The target is a hydrolase from Caudoviricetes, the tailed phages. The site is a mostly helical surface on which leucine and valine side chains lie among arginines and other polar residues.

Target sequence: MSRRYYLAGPMSGHPGHNYPAFAEAADRLRNRGLIVVSPHELHGGDTSQPWTYYLRRDLRALLDCDWLVMLTGWESSTGATLEHRVATQLGMPCIEYADLLATLRGDNREPALRALLDARARVKAVRR

Starting design, an 80-residue minibinder: MTKEEELAYLASILSAGKELFPLADYVIASSDDPEHVRQIRKSKRKYRKFLEKHKKSGLSEKQQATSRKLLKTFLRLITA

Backbone model:
């Protein structure tokens, strides 16, 4: 069934922990019928815990998801790039947010197919 | 080429482990649960040994499945 989509993007170091960007993405994807797991909702505005607490909770949530969705600016985020490396090592398909939206609108299905194929073929390309 | 891609993938696998091992060490140092600590140490050792054993030869499809299982077990322990 239902596929769960984890949002990865910059959070610390942004005003309001970049919650508006996460909230907008979650809302758009949910309006398209997707099940979305977003760290901004897991955190609930709580900043009282050590960074390791939030990282552990986020990684735990990621383990229960089927897709990683990479928000704008994820490449410059230590947390998001770690989540991306973990997801790829787990064989989880990874897709950029804009590409996922285009796929859902029916404008271009190639990015989602490529993400699935890359997830399956990733290790075969290395073994040759 | 294929060899260069193989080396890049092996480096990526080792890099992911290297970033997660410090997190595991933090959990170990801050834990009051000796059994949990023992499980984390065992899982870290198994995963690290597996990666080191195969770092020069690459991973077959079965070995990649084993790697994912070891990583998943390790992650579940350090995020518990």
């Amino acid at each position: 069934m239902s596929r769960r989509y984890y949002l990865a993007g910059p959070m610390s170091g942004h005003p309001g922990h970049n919650y508006p960007a996460f909230a907008e993405a979650a809302d758009r994807l949910r309006n398209r019928g997707l099940i979305v797991v977003s760290p901004h909702e897991l955190h609930g505005g709580d900043t009282s815990q050590p960074w390791t607490y939030y990282l552990r909770r986020d990684l735990r949530a990621l383990l229960d998801c089927d897709w990683l969705v990479m928000l704008t600016g994820w490449e410059s985020s230590t947390g998001a790039t770690l989540e991306h490396r973990v997801a790829t090592q787990l064989g989880m398909p990874c897709i950029e947010y804009a590409d996922l939206l285009a796929t859902l609108r029916g404008d271009n299905r190639e990015p989602a197919l490529r993400a699935l194929l890359d997830a399956r073929a990733r290790v075969k390309a290395v073994r040759r | 080429m294929t060899k260069e891609e193989e080396l890049a993938y092996l480096a990526s696998i080792l890099s992911a482990g290297k970033e997660l091992f410090p997190l595991a060490d933090y959990v170990i140092a801050s834990s009051d649960d000796p059994e949990h600590v023992r499980q984390i140490r065992k899982s870290k050792r198994k995963y690290r040994k597996f990666l080191e054993k195969h770092k020069k030869s690459g991973l077959s499809e079965k070995q990649q499945a084993t790697s994912r299982k070891l990583l998943k077990t390790f992650l579940r322990l350090i995020t518990a």

The binder uses mainly helices 1 and 3 to cover two stretches of the target, P50 to L63 and L82 to G91. Nothing here has been assayed: all structures and effects on binding are model predictions. Each mutant changes one binder position and is compared with the baseline, the best design up to that point.

The first mutant changes T to Y at position 79, at the end of helix 3, where threonine rests against target R56, L59 and R60. It is strongly disfavored by the calculation. The mutant cannot be placed reliably on the target, so its contacts are unknown, but an aromatic ring may be too large for the space that threonine occupies.

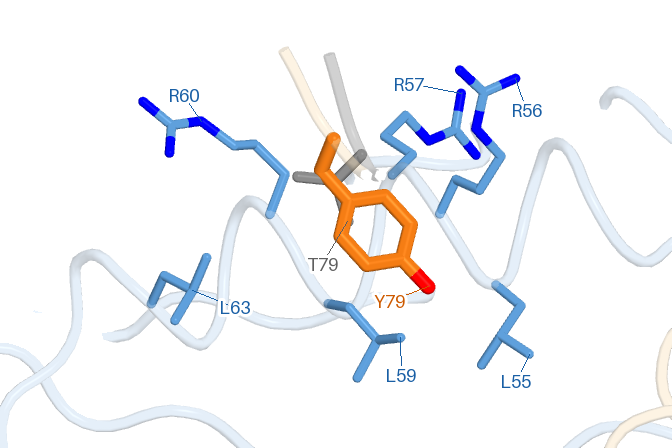
T (gray) to Y (orange) at position 79, overlaid on the baseline pose, with target residues including R56, L59 and R60 in blue. These views use one predicted model apiece and draw its polar contacts as dashes; the description keeps to bonds found in a majority of the models.

Changing L to D at position 75, also in helix 3, replaces a leucine that contacts target L63 and L90. Predicted affinity decreases sharply. No dependable binding arrangement emerges. Aspartate would bring a charge into a nonpolar patch, probably giving up its surrounding water with little in return.

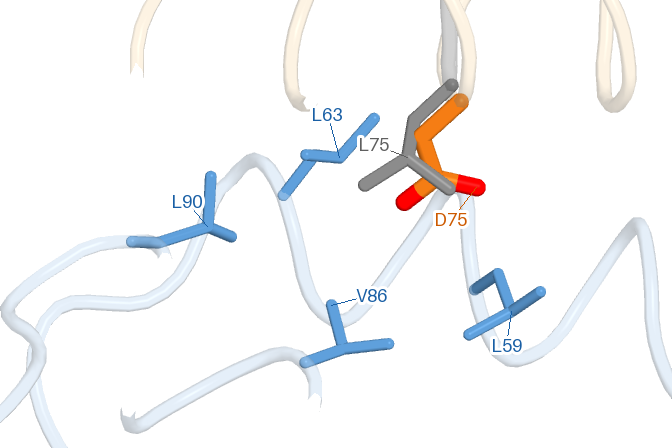
L to D at position 75, overlaid on the baseline pose, with target L59, L63, V86 and L90.

The next mutant has I to H at position 78, a helix 3 residue whose backbone forms a hydrogen bond with target R56. It is expected to be a much weaker binder, and its placement is uncertain. A backbone bond does not explain the sensitivity to the side chain; isoleucine may instead support the binder's own packing.

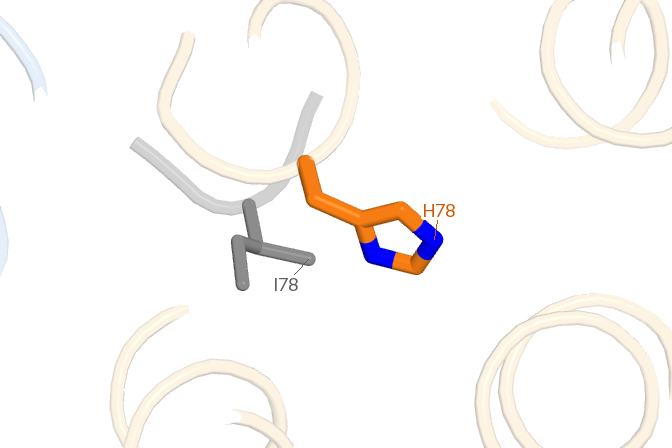
I to H at position 78, with no target residue near enough to be drawn.

In helix 1, E to A at position 19 removes a glutamate that touches target L82 and forms a salt bridge with target R85. Predicted affinity is essentially unchanged, and glutamate stays. Alanine keeps the contact with target L82, while the binder shifts and brings its S15 against target R85. The salt bridge appears dispensable, or else the shift compensates for it.

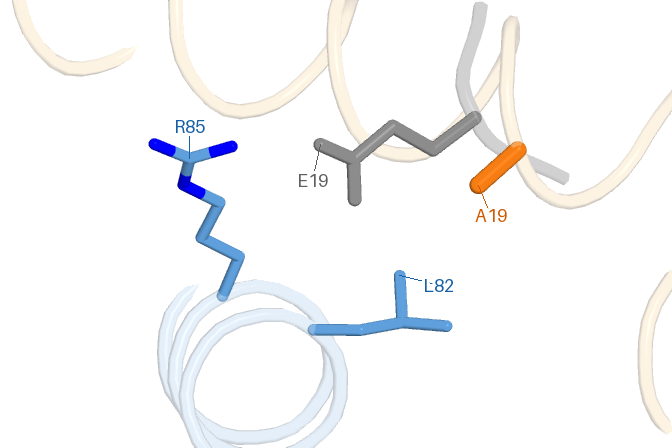
E to A at position 19, beside target L82 and R85.

The change T to I at position 2 falls in the binder's N-terminal loop, which has no persistent contact with the target. It is neither favored nor disfavored by the calculation and is not retained. Isoleucine finds no lasting partner either, and binder K72 loses contact with target L90 at no evident cost.

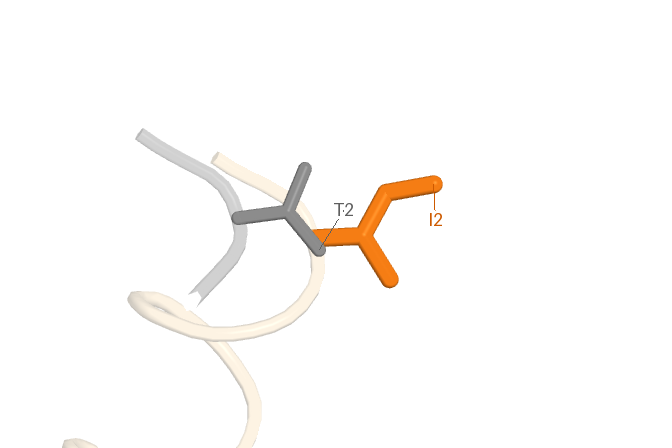
T to I at position 2, with the baseline overlaid on the mutant pose and no target residue close enough to show.

With L to W at position 75, a large aromatic residue replaces the leucine lying against target L63 and L90. The change is predicted to diminish binding greatly. Tryptophan meets target L59, L63 and V86, and the binder moves. Binder L7 and L14 gain contacts, but binder E19 leaves target L82, and binder L23 leaves target T52 and R56. The bulky ring seems to force a poorer fit across the interface.

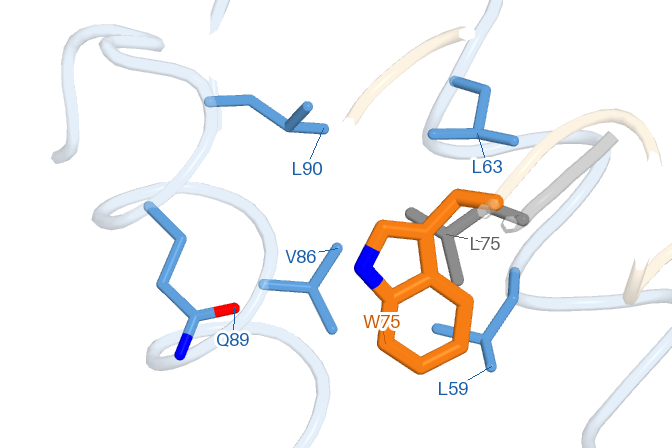
L to W at position 75, among target L59, L63, V86, Q89 and L90.

Another mutant carries T to E at position 79, exchanging the threonine that touches target R56, L59 and R60. It is expected to be a far weaker binder, so the starting design remains the baseline. The modelled complex is too uncertain to assign contacts. Despite the nearby arginines, a longer, charged side chain may fit poorly beside target L59.

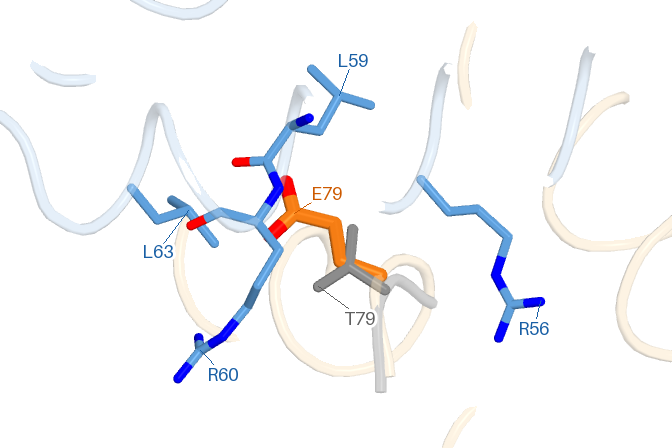
T to E at position 79, overlaid on the baseline pose, with target R56, L59, R60 and L63.

The change A to M at position 16 lengthens a helix 1 side chain that only grazes target Q89. It is predicted to boost binding, and this mutant becomes the baseline. Methionine lies across target R85, V86 and Q89, and its flexible, nonpolar chain probably fills space that alanine leaves empty. Binder Y9 also gains packing and a hydrogen bond with target Q89, while binder E19 loses its salt bridge to target R85.

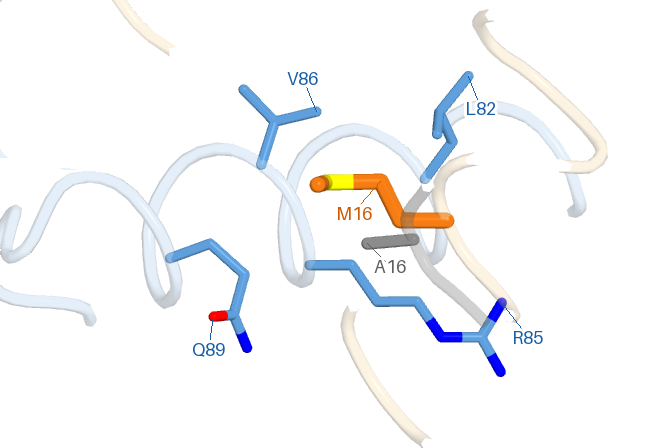
A to M at position 16, with target L82, R85, V86 and Q89.

Earlier in helix 1, A to V at position 8 enlarges a residue in marginal contact with target V126. Predicted affinity stays about level, and alanine is kept. Valine makes no consistent contact with the target, which suggests that its added nonpolar surface goes unused.

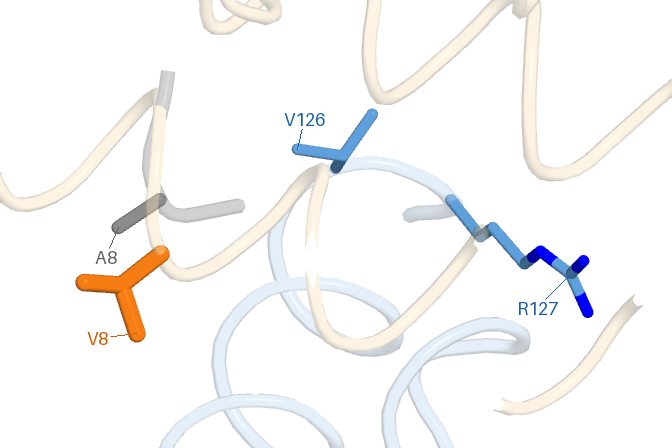
A to V at position 8, near target V126 and R127.

The change E to D at position 5 shortens a helix 1 side chain that leans on target V126. The mutant is expected to bind about as well as the baseline, which stands. Aspartate does not maintain the contact, so this peripheral interaction probably contributes little.

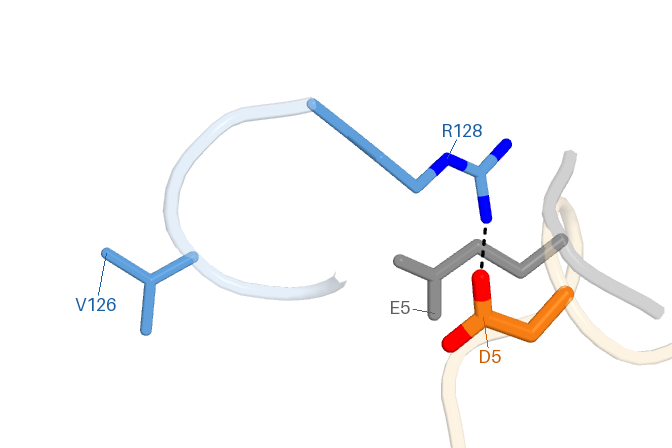
E to D at position 5, near target V126 and R128.

In helix 3, L to F at position 75 substitutes a phenyl ring for the branched side chain touching target L63 and L90. Predicted affinity decreases. Phenylalanine keeps both partners and also reaches target L59 and V86, so the contacts alone do not explain the loss. Taken with aspartate and tryptophan, the result suggests a preference for a nonpolar residue of leucine's size and shape.

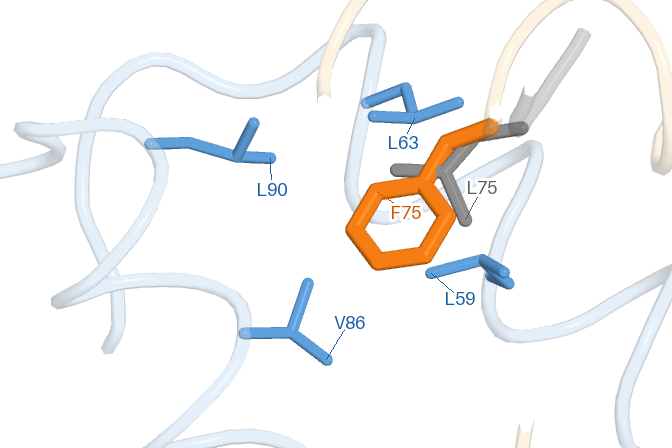
L to F at position 75, among target L59, L63, V86 and L90.

One helical turn away, L to V at position 71 trims a residue that contacts target Q89 and L90. The calculation shows no clear preference, and leucine remains. Valine reaches only target Q89, but new hydrogen bonds join binder S67 to that glutamine and the backbone of binder A80 to target R60. These may offset the lost packing.

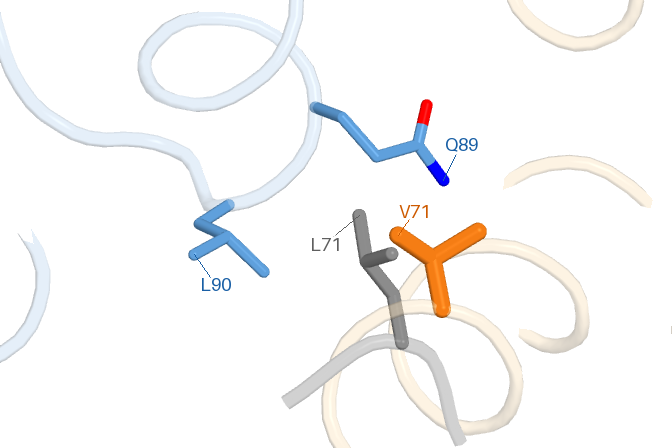
L to V at position 71, beside target Q89 and L90.

In helix 1, S to I at position 15 replaces a serine that just brushes target R85. Predicted affinity increases, and the change joins M16 in the baseline. Isoleucine settles against target R85, plausibly using the hydrocarbon portion of the arginine as a packing surface.

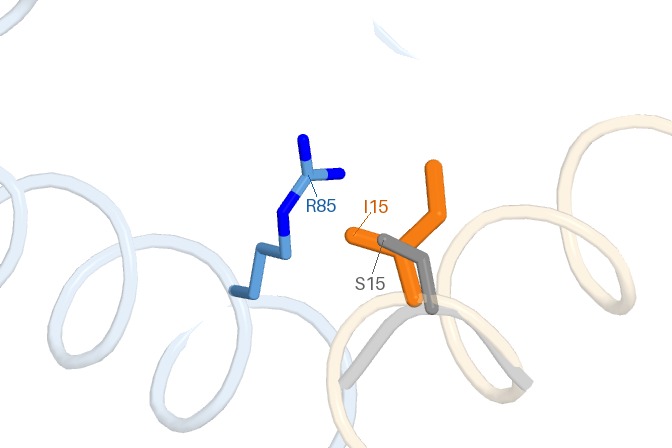
S to I at position 15, beside target R85.

The next change is L to Y at position 71, where leucine sits against target Q89 and L90. It is disfavored by the calculation. Tyrosine adds target V86 to those contacts, and the binder shifts. Binder I13, E19 and K72 gain interactions, including the salt bridge to target R85, but binder Y9 parts from target Q89 and binder E5 from target V126. Since valine is tolerated here, the likely difficulty is the ring's bulk.

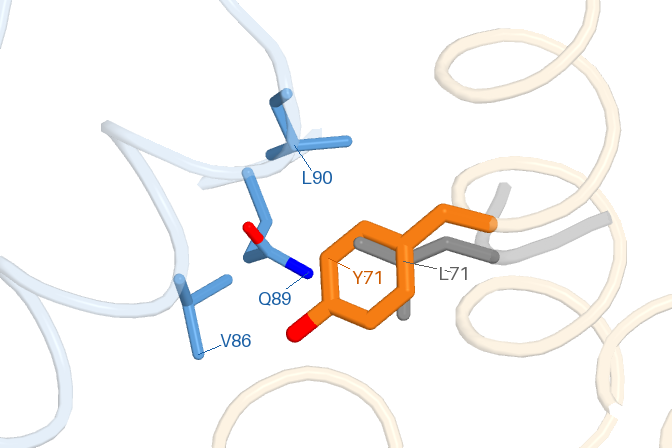
L to Y at position 71, with target V86, Q89 and L90.

The change I to A at position 13 cuts back a helix 1 side chain that rests on target Q89. It is favored by the calculation and is carried forward with I15 and M16. Alanine scarcely reaches target Q89, while binder Y9 exchanges its side-chain hydrogen bond to that glutamine for bonds involving the backbone of each residue. The smaller side chain may let the helix seat better, and alanine's preference for helices could also help.

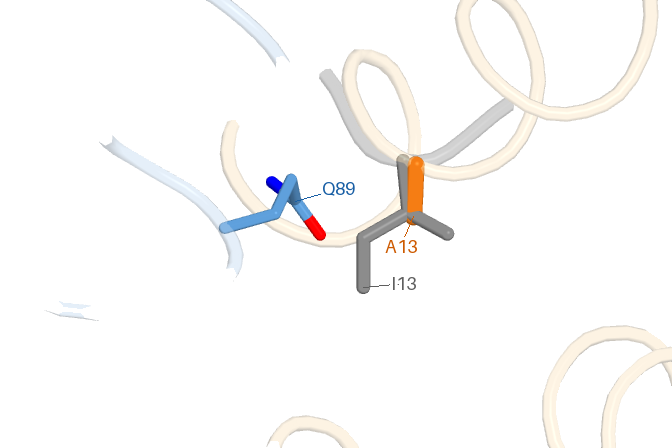
I to A at position 13, beside target Q89.

Also in helix 1, Y to I at position 9 replaces the tyrosine that both lies against target Q89 and hydrogen bonds with it. Predicted affinity is little changed, and tyrosine is retained. Isoleucine preserves only the hydrogen bond from its own backbone to target Q89, suggesting that the aromatic side chain is not essential.

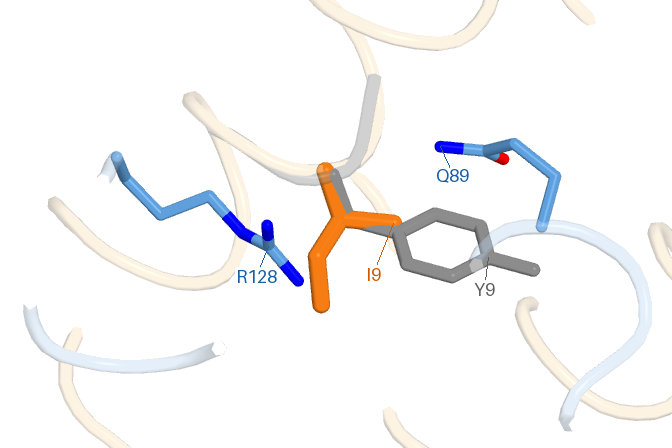
Y to I at position 9, with the baseline overlaid on the mutant pose, near target Q89 and R128.

The best design overall combines I to A at position 13, S to I at position 15 and A to M at position 16. It is expected to be a much stronger binder than the starting design, and its interface is modelled with confidence.

Final sequence: MTKEEELAYLASALIMGKELFPLADYVIASSDDPEHVRQIRKSKRKYRKFLEKHKKSGLSEKQQATSRKLLKTFLRLITA

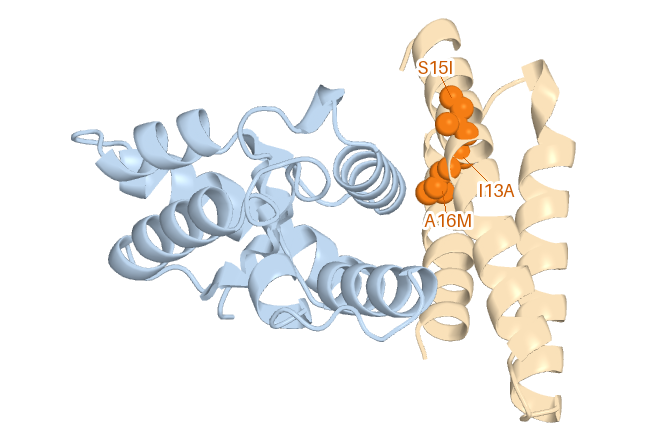
The final complex, with the target in pale blue, the binder in pale orange and the side chains that differ from the start as orange spheres.

Against this target, the predictions favor a pair of helices presenting nonpolar side chains of well-matched size. On helix 1, they favor methionine at position 16 to span target R85, V86 and Q89, isoleucine at position 15 against target R85, and a small residue at position 13. Binder S12 hydrogen bonds to target R85, and binder L23, Y26 and V27 together cover target T52, L55 and R56, although no mutant tests these positions. Neither the salt bridge from position 19 nor the ring at position 9 appears necessary, and the changes at positions 2, 5 and 8 make little predicted difference.

On helix 3, the predictions favor leucine at position 75 against target L63 and L90, leucine or valine at position 71, isoleucine at position 78, and compact threonine at position 79 beside target R56, L59 and R60. They argue against aromatic residues at positions 71, 75 and 79, even where a ring touches more of the target. They also disfavor histidine at position 78 and acidic residues at positions 75 and 79, despite the arginines bordering the site.